# Side-chain swaps in a minibinder for a bacterial DNA polymerase

The target, a bacterial DNA-directed DNA polymerase or part of one: MEAATKHRVILHLDMDAFYASVEQRDHPELRGMPVIVGSPPTQRGVVAAASYEARRFGVRSAMPSVTAGRLCPAGVFVRPRMEAYQAESRAIMAVVRALAGERIQQVSVDEAYVDVTESRPFGTADEALEAALPLTRSLKLTIRERRGLSASIGVASNKLLAKLASDFEKPDGLTLIR

The starting design, a 77-residue minibinder: SENLTEEEKRADFERMVRQVGRMLPAKLERILAEARGGMTRDVRYKFREFFRLLGKFLRIVKRHIESGDFDLFSDEF

A model of the two together, with the target as the first chain:
Amino acid sequence: MEAATKHRVILHLDMDAFYASVEQRDHPELRGMPVIVGSPPTQRGVVAAASYEARRFGVRSAMPSVTAGRLCPAGVFVRPRMEAYQAESRAIMAVVRALAGERIQQVSVDEAYVDVTESRPFGTADEALEAALPLTRSLKLTIRERRGLSASIGVASNKLLAKLASDFEKPDGLTLIR
Amino acid sequence: SENLTEEEKRADFERMVRQVGRMLPAKLERILAEARGGMTRDVRYKFREFFRLLGKFLRIVKRHIESGDFDLFSDEF
Repeated sequence: MEAATKHRVILHLDMDAFYASVEQRDHPELRGMPVIVGSPPTQRGVVAAASYEARRFGVRSAMPSVTAGRLCPAGVFVRPRMEAYQAESRAIMAVVRALAGERIQQVSVDEAYVDVTESRPFGTADEALEAALPLTRSLKLTIRERRGLSASIGVASNKLLAKLASDFEKPDGLTLIR
Repeated sequence: SENLTEEEKRADFERMVRQVGRMLPAKLERILAEARGGMTRDVRYKFREFFRLLGKFLRIVKRHIESGDFDLFSDEF
């Protein structure tokens, strides 16, 4: 009776340091540098995104740019290129649709839930979750190969857990919560 | 998710708490192993991120316990 119920499988895709990673991809001289996307540290404003190099100094999103400059004096501040990030987001979502189907709920330019329940075979809840791992790996690989960017993906039976799972291993993580 | 009793919802919630409760200490132990080589800036960052992750998890658990709503599937597509 319960064995006939299809077990839900939700992915949460979260692009790693999205704006900063786009800037490092597009400007090779910034690769390996602490890149801070946002207002300059000499003006009022906040950090929109920080590369992982900058995060090691304690820089975080929404932090005042003045504070980020103090924490990370070597930080390279760049102003956001929102049109570029939006175009990149659309390209990433096109990859997601191509590989994982149309049941996508995009919640921001760098974050989406994907319901892959219908593409999974019947089985136990754990078997359904595990069956999504090859697809999840393909998503991460294809995004990296076609876009030059990495994502962290969580796999779980609902949105809440999938989102928590995507935070477990950053950057470039893949985490399944049973 | 369909036709879950309140008892089944609570059991699912408790299973989730136990599963994540095993994963978090394992993650912390990996960071501690790295810290044996020194409290580098990277190790300090990993501790900060671990505590942020732990905080997120504890807030989820607290919210569900305080509300008495253990339905993990209420936020569907």

The site centered on a largely hydrophobic stretch of target helix bearing Leu160, Leu161, Leu164 and Phe168, with Ile177 on a nearby strand and the acidic Asp167 and Glu169 alongside. The binder laid two helices against it, and the second also reached an arginine-rich patch around the target's Arg56. The binder's C-terminal loop ran past the target's Asn158 and Lys159 toward a set of strands.

All the structures and outcomes here are computational predictions, judged at the interface, and none was measured. In each round a script made swaps in the template, meaning the best binder so far, and the result was compared with that template.

## Round 1: Arg41→Val and Tyr45→Glu

Swapping Arg41→Val and Tyr45→Glu, both in the binder's second helix, weakened predicted binding. Arg41 had rested against the target's Arg56 and Phe57, but the shorter valine reached only Arg56. Tyr45 had lain against the target's Tyr52, Arg55 and Arg56, and glutamate gave up Tyr52 while gaining a salt bridge to the target's Arg60. The new charge pair apparently did not make up for the lost packing, so the starting design remained the template.

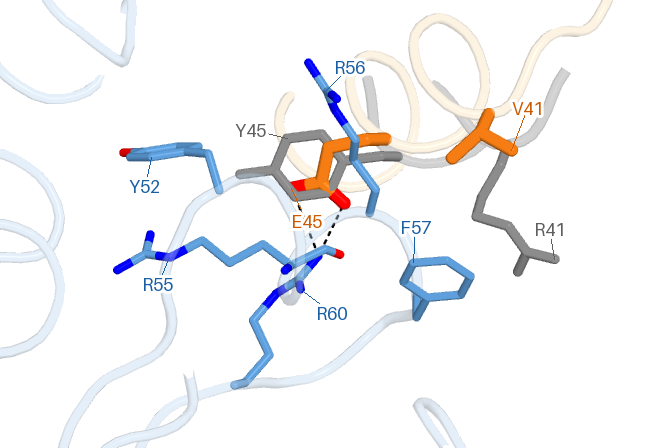
Tyr45→Glu and Arg41→Val near the target's Tyr52, Arg55, Arg56, Phe57 and Arg60, with old side chains in gray, new ones in orange and target residues in blue. Here and below, any dashes link polar atoms that lie close in one sampled model; a bond that most other predictions lack is treated as absent in the text.

## Round 2: Ile60→Val and Phe73→Gln

With Ile60→Val and Phe73→Gln, the design ranked about level with the template. In the second helix, valine kept isoleucine's contact with the target's Leu160 despite being a carbon smaller. In the loop, Phe73 had sat against the target's Ser157 and Asn158, whereas glutamine leaned on the target's Arg8. One contact seems to have stood in for another, and neither swap was kept.

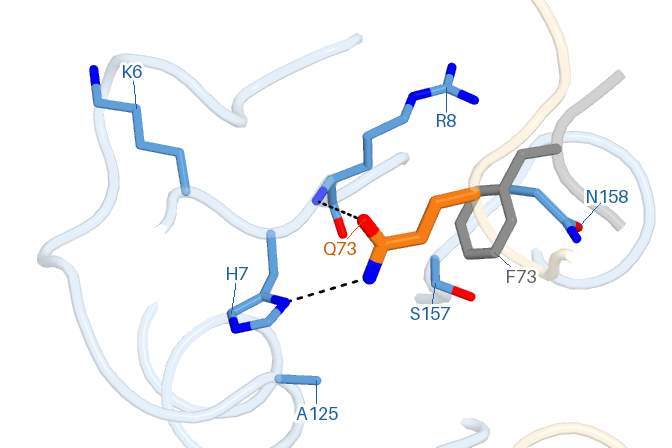
Phe73→Gln with target residues including Arg8, Ser157 and Asn158.

## Round 3: Lys27→Glu and Phe77→Tyr

Lys27→Glu and Phe77→Tyr together were predicted to diminish binding sharply. The complex could not be modelled reliably, leaving only the old contacts to reason from.

Lys27, in the first helix, had packed against the target's Phe168, hydrogen-bonded to its backbone and formed a salt bridge with Glu169. Glutamate would turn that attraction into repulsion. The binder's terminal Phe77 had nestled among the target's Ile10, Ile104, Tyr113, Val114 and their neighbors, where an added hydroxyl might be hard to accommodate. Either swap could be responsible, and both were dropped.

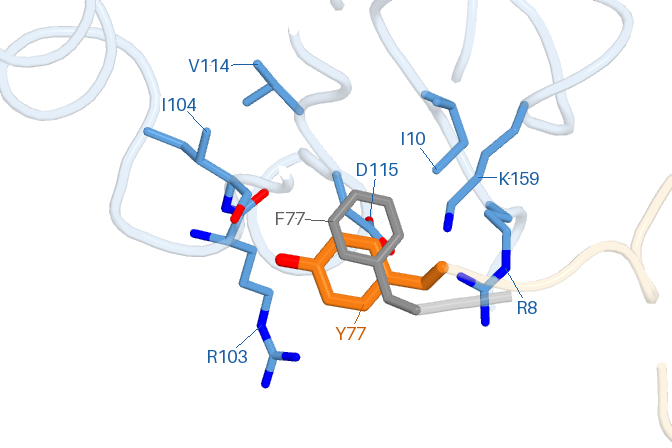
Phe77→Tyr among the target's Arg8, Ile10, Arg103, Ile104, Val114, Asp115 and Lys159.

## Round 4: Met23→Asp and Ile60→Trp

The design carrying Met23→Asp and Ile60→Trp ranked far worse, with no trustworthy placement on the target. Met23, in the first helix, had covered the target's Phe168 and Ile177, and a short, charged aspartate is a poor match for such oily partners. Tryptophan is also much bulkier than the isoleucine that had fitted against the target's Leu160. Both explanations are plausible, and the template was unchanged.

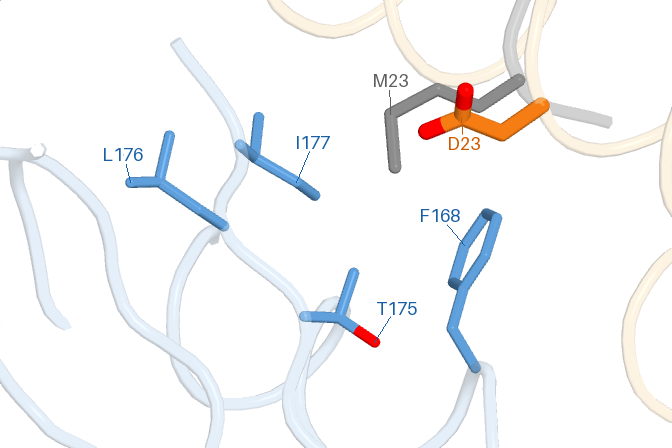
Met23→Asp beside the target's Phe168, Thr175, Leu176 and Ile177.

## Round 5: Arg15→Tyr and Ile60→Tyr

Making Arg15→Tyr and Ile60→Tyr was expected to reduce affinity. Arg15, in the first helix, had only grazed the target's Asp126 and Arg178, and tyrosine merely brushed Arg178. The binder's Tyr60 still touched the target's Leu160. These contacts do little to explain the decline, though a large ring at position 60 may fit awkwardly. The pair was discarded.

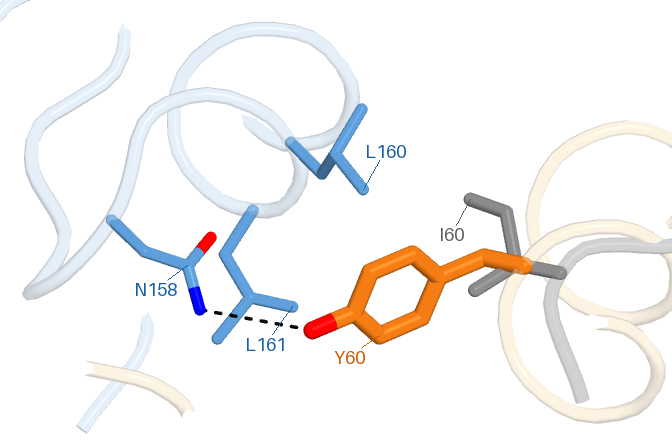
Ile60→Tyr next to the target's Asn158, Leu160 and Leu161.

## Round 6: Pro25→Val and Glu76→Gln

Pro25→Val and Glu76→Gln were predicted to boost binding. Neither proline nor valine at position 25 made lasting contact with the target, but proline lacks the backbone NH that a helix needs, so replacing it may have steadied the first helix. In the loop, Glu76 had only skimmed the target's Arg8 and Lys159, while Gln76 hydrogen-bonded to Lys159 through its own backbone.

Elsewhere, the binder's Gln19 settled against the target's Ile177, and its Glu49 and Asp75 formed salt bridges with the target's Arg60 and Arg8, respectively. This suggests a broader adjustment that cannot be credited to either swap alone. The design became the new template.

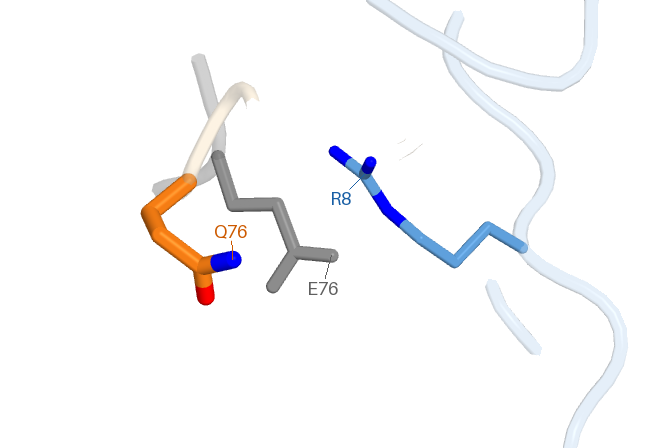
Glu76→Gln near the target's Arg8.

## Round 7: Leu24→Tyr and Ile60→Phe

Predicted binding was weaker after Leu24→Tyr and Ile60→Phe. In the first helix, tyrosine preserved leucine's contact with the target's Phe168, but the binder's Val20 and Leu53 both lost theirs. Ile60 had touched the target's Leu160 and Leu164 in this template, whereas phenylalanine met only Leu160. The larger rings may have pushed neighboring side chains off the hydrophobic surface, and neither was retained.

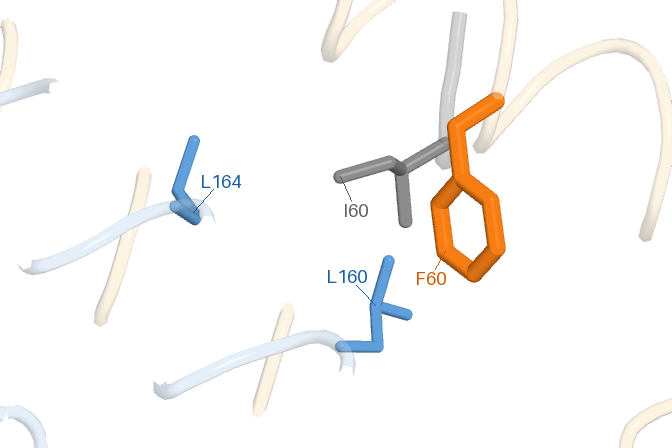
Ile60→Phe beside the target's Leu160 and Leu164.

## Round 8: Asp75→Met and Phe77→Met

Two loop swaps, Asp75→Met and Phe77→Met, left predicted binding essentially unchanged. Asp75 had made a salt bridge with the target's Arg8 and hydrogen bonds to Arg8 and Lys159. Methionine replaced these with packing against the target's Asn158 and Leu160. Met77 kept only the target's Lys159 from phenylalanine's broad set of partners.

The new packing may have offset the losses, though the contacts alone would have suggested a decline. Phenylalanine at position 77 was apparently not indispensable, but the template stayed as it was.

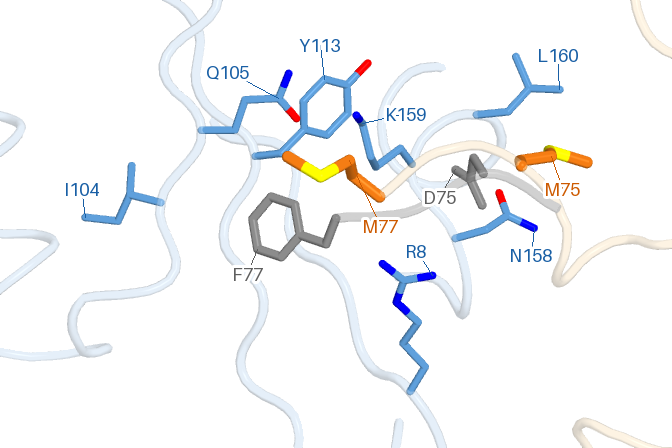
Phe77→Met and Asp75→Met with the target's Arg8, Ile104, Gln105, Tyr113, Asn158, Lys159 and Leu160.

## Round 9: Leu53→Phe and Asp75→Gln

Leu53→Phe with Asp75→Gln ranked much the same as the template. In the second helix, phenylalanine added the target's Leu164 to leucine's contacts with Asp167 and Phe168. However, the binder's Val20 and Leu24 came away from Phe168, so the ring seems to have mostly redistributed the packing. Neutral Gln75 lost the salt bridge to the target's Arg8 but kept a backbone hydrogen bond to it. Neither swap went forward.

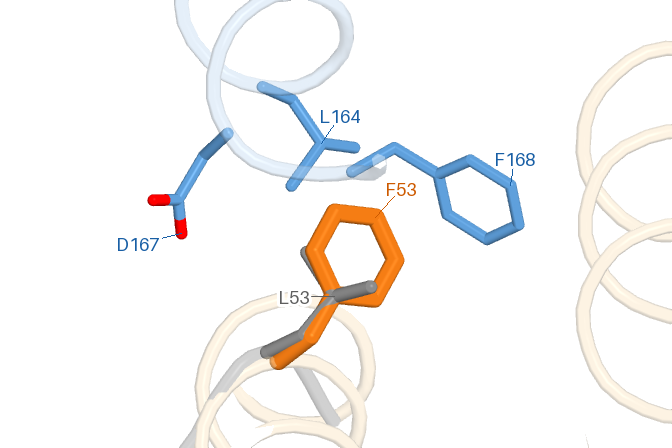
Leu53→Phe against the target's Leu164, Asp167 and Phe168.

## Round 10: Met16→Tyr and Glu49→Asn

Met16→Tyr and Glu49→Asn made little difference to expected affinity. In the first helix, tyrosine held methionine's contact with the target's Leu161 and extended to Arg178. In the second, asparagine gave up Glu49's salt bridge with the target's Arg60, and the binder's Ile60 also slipped off the target's Leu164. Gains and losses may have balanced, and the template stood.

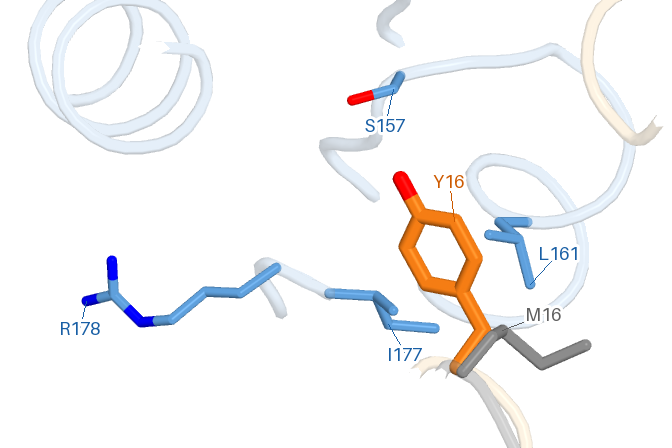
Met16→Tyr near the target's Ser157, Leu161, Ile177 and Arg178.

## Round 11: Gln19→Asp and Val20→Trp

The neighboring first-helix swaps Gln19→Asp and Val20→Trp were predicted to diminish binding. Gln19 had lain against the target's Ile177 and Arg178 and hydrogen-bonded to the latter's backbone, while aspartate hardly reached Arg178.

Tryptophan added the target's Leu164 and Ala165 to valine's contacts with Phe168 and Ile177. Meanwhile, the binder's Met23 lost the target's Ile177, and the binder's Phe57 lost Leu164. The big ring may have gained its contacts at its neighbors' expense. Both swaps were set aside.

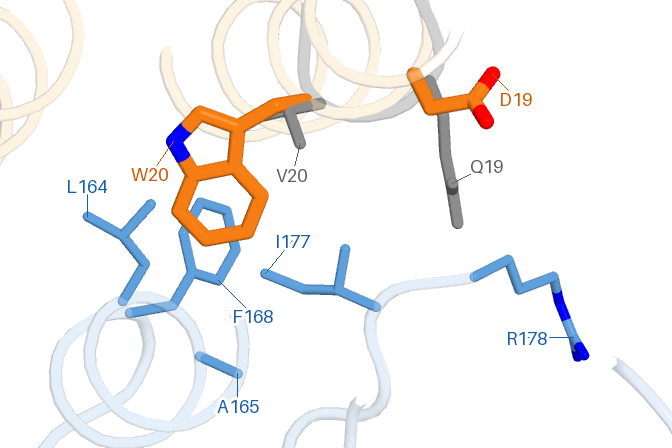
Val20→Trp and Gln19→Asp with the target's Leu164, Ala165, Phe168, Ile177 and Arg178.

## Round 12: Gln19→Thr and Phe73→Tyr

Combining Gln19→Thr and Phe73→Tyr was expected to enhance affinity. Threonine gave up glutamine's hydrogen bond and only brushed the target's Ile177 and Arg178. Phe73 had touched just the target's Ser157 in this template, while tyrosine lay against Asn158 too, a polar setting that may suit its hydroxyl.

The binder's loop also rearranged: Gln76 packed against and hydrogen-bonded to the target's Arg8, and Asp75 moved its salt bridge from Arg8 to the target's Lys159. The binder's Glu49 salt bridge and Leu72 backbone hydrogen bond were lost. A better-seated loop could explain the gain, although neither swap was tested alone. This design became the template.

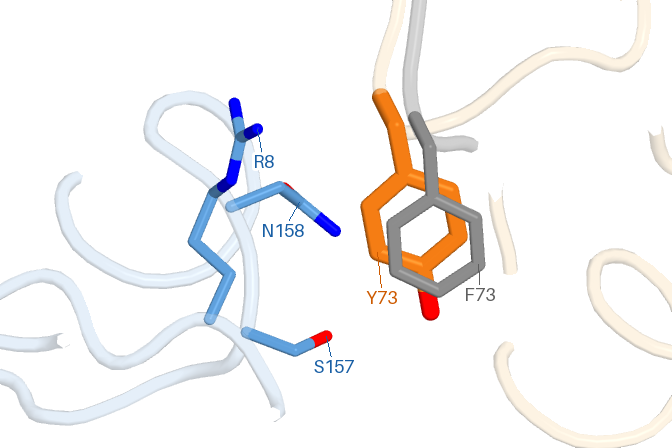
Phe73→Tyr near the target's Arg8, Ser157 and Asn158.

## Round 13: Gly21→Ser and Ile60→Met

Predicted binding held steady with Gly21→Ser and Ile60→Met. Position 21, in the first helix, had no consistent target partner before or after. Methionine kept isoleucine's contact with the target's Leu160, fitting the idea that this spot tolerates nonaromatic hydrophobic side chains. The binder's Gln76 stopped packing against the target's Arg8, and the swaps were not adopted.

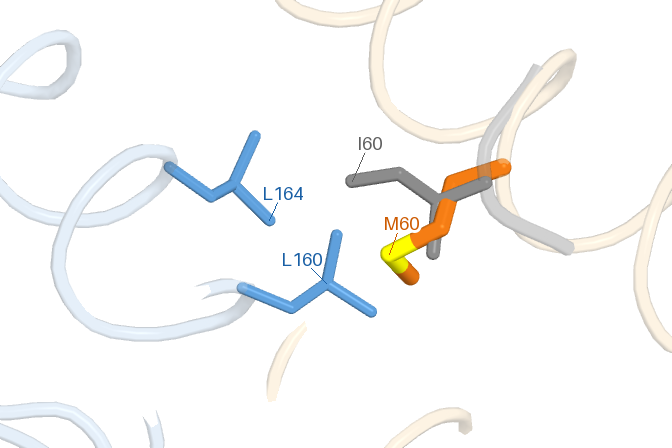
Ile60→Met beside the target's Leu160 and Leu164.

## Round 14: Lys27→Tyr and Asp75→Gln

The design with Lys27→Tyr and Asp75→Gln ranked worse. Tyrosine still rested on the target's Phe168, but lacked lysine's hydrogen bond to that residue's backbone and its salt bridge to Glu169. The binder's Arg30 also let go of Glu169, though its Arg52 gained a salt bridge to the target's Asp167. Gln75 lost aspartate's hold on the target's Lys159.

Asp75→Gln had been tolerated in round 9, which points toward the loss of Lys27, although the template and accompanying swap differed there. Neither change was kept.

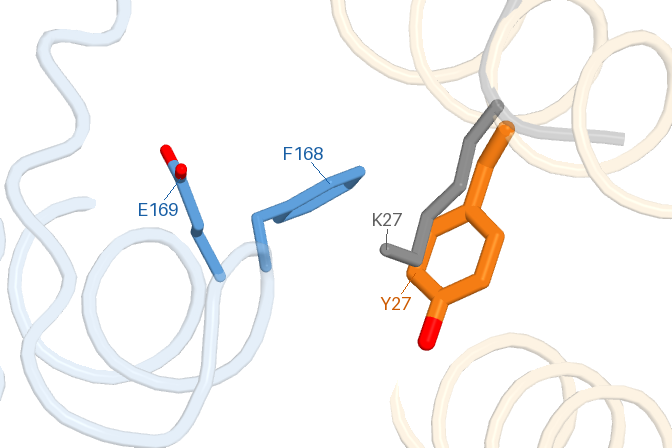
Lys27→Tyr beside the target's Phe168 and Glu169.

## Round 15: Arg30→Val and Arg41→Met

Arg30→Val and Arg41→Met brought no clear shift in expected affinity. Valine removed a salt bridge between the first helix and the target's Glu169, perhaps cheaply because the binder's Lys27 was still present. Methionine reproduced Arg41's packing against the target's Arg56 and Phe57, suggesting that reach matters more there than charge. The template was retained.

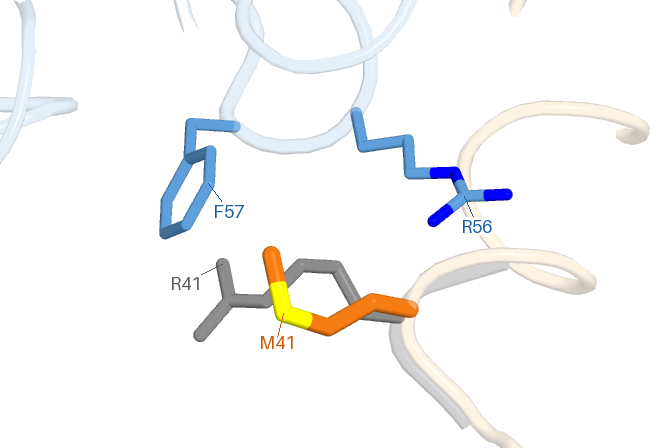
Arg41→Met against the target's Arg56 and Phe57.

## The resulting design

The best design overall came from round 12: SENLTEEEKRADFERMVRTVGRMLVAKLERILAEARGGMTRDVRYKFREFFRLLGKFLRIVKRHIESGDFDLYSDQF

It carried Gln19→Thr, Pro25→Val, Phe73→Tyr and Glu76→Gln. It ranked far better than the starting design, and its interface was predicted with confidence.

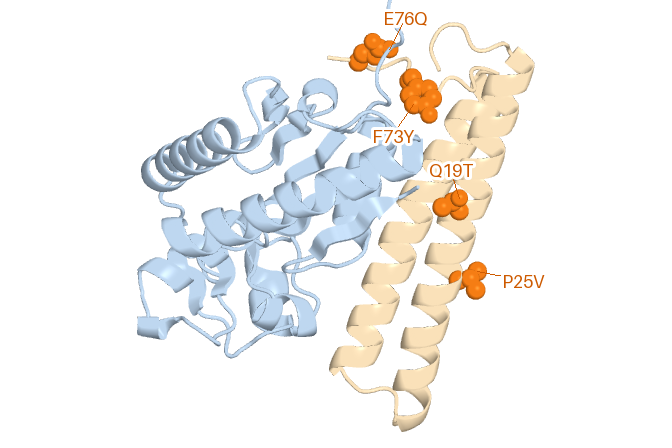
The whole final complex, with the target in pale blue, the binder in pale orange and side chains that differ from the start as orange spheres.

## What this target wants from a binder

Because the swaps came in pairs, lessons about single positions are inferences. The predictions favor a snug hydrophobic face, with the binder's Met16, Val20, Met23, Leu24, Leu53, Phe57 and Ile60 covering the target's Leu160, Leu161, Leu164, Phe168 and Ile177. Extra bulk brought no benefit here. Aromatic rings were tolerated at positions 16 and 53, but every design with one at 20, 24 or 60 ranked worse, as did the one with aspartate at 23. Valine and methionine were acceptable at 60.

At the acidic edge, the predictions favor the binder's Lys27 facing the target's Phe168 and Glu169, while Arg30 appeared dispensable. The binder's Lys56 and Asp42 paired with the target's Asp167 and Arg56, respectively, but were never varied. Near that arginine, the better-ranked designs had a long side chain at binder position 41 and tyrosine at 45.

In the binder's loop, the predictions favor Tyr73 against the target's Ser157 and Asn158, and Gln76 beside its Arg8, in combination with Thr19 and a valine in place of the helical Pro25. Position 75 appeared flexible. Phe77 packed extensively, yet methionine was tolerated there alongside Met75, while tyrosine remains suspect. Overall, the predictions argue against placing negative charge on the hydrophobic face or near the target's Glu169, and against large rings that displace their neighbors.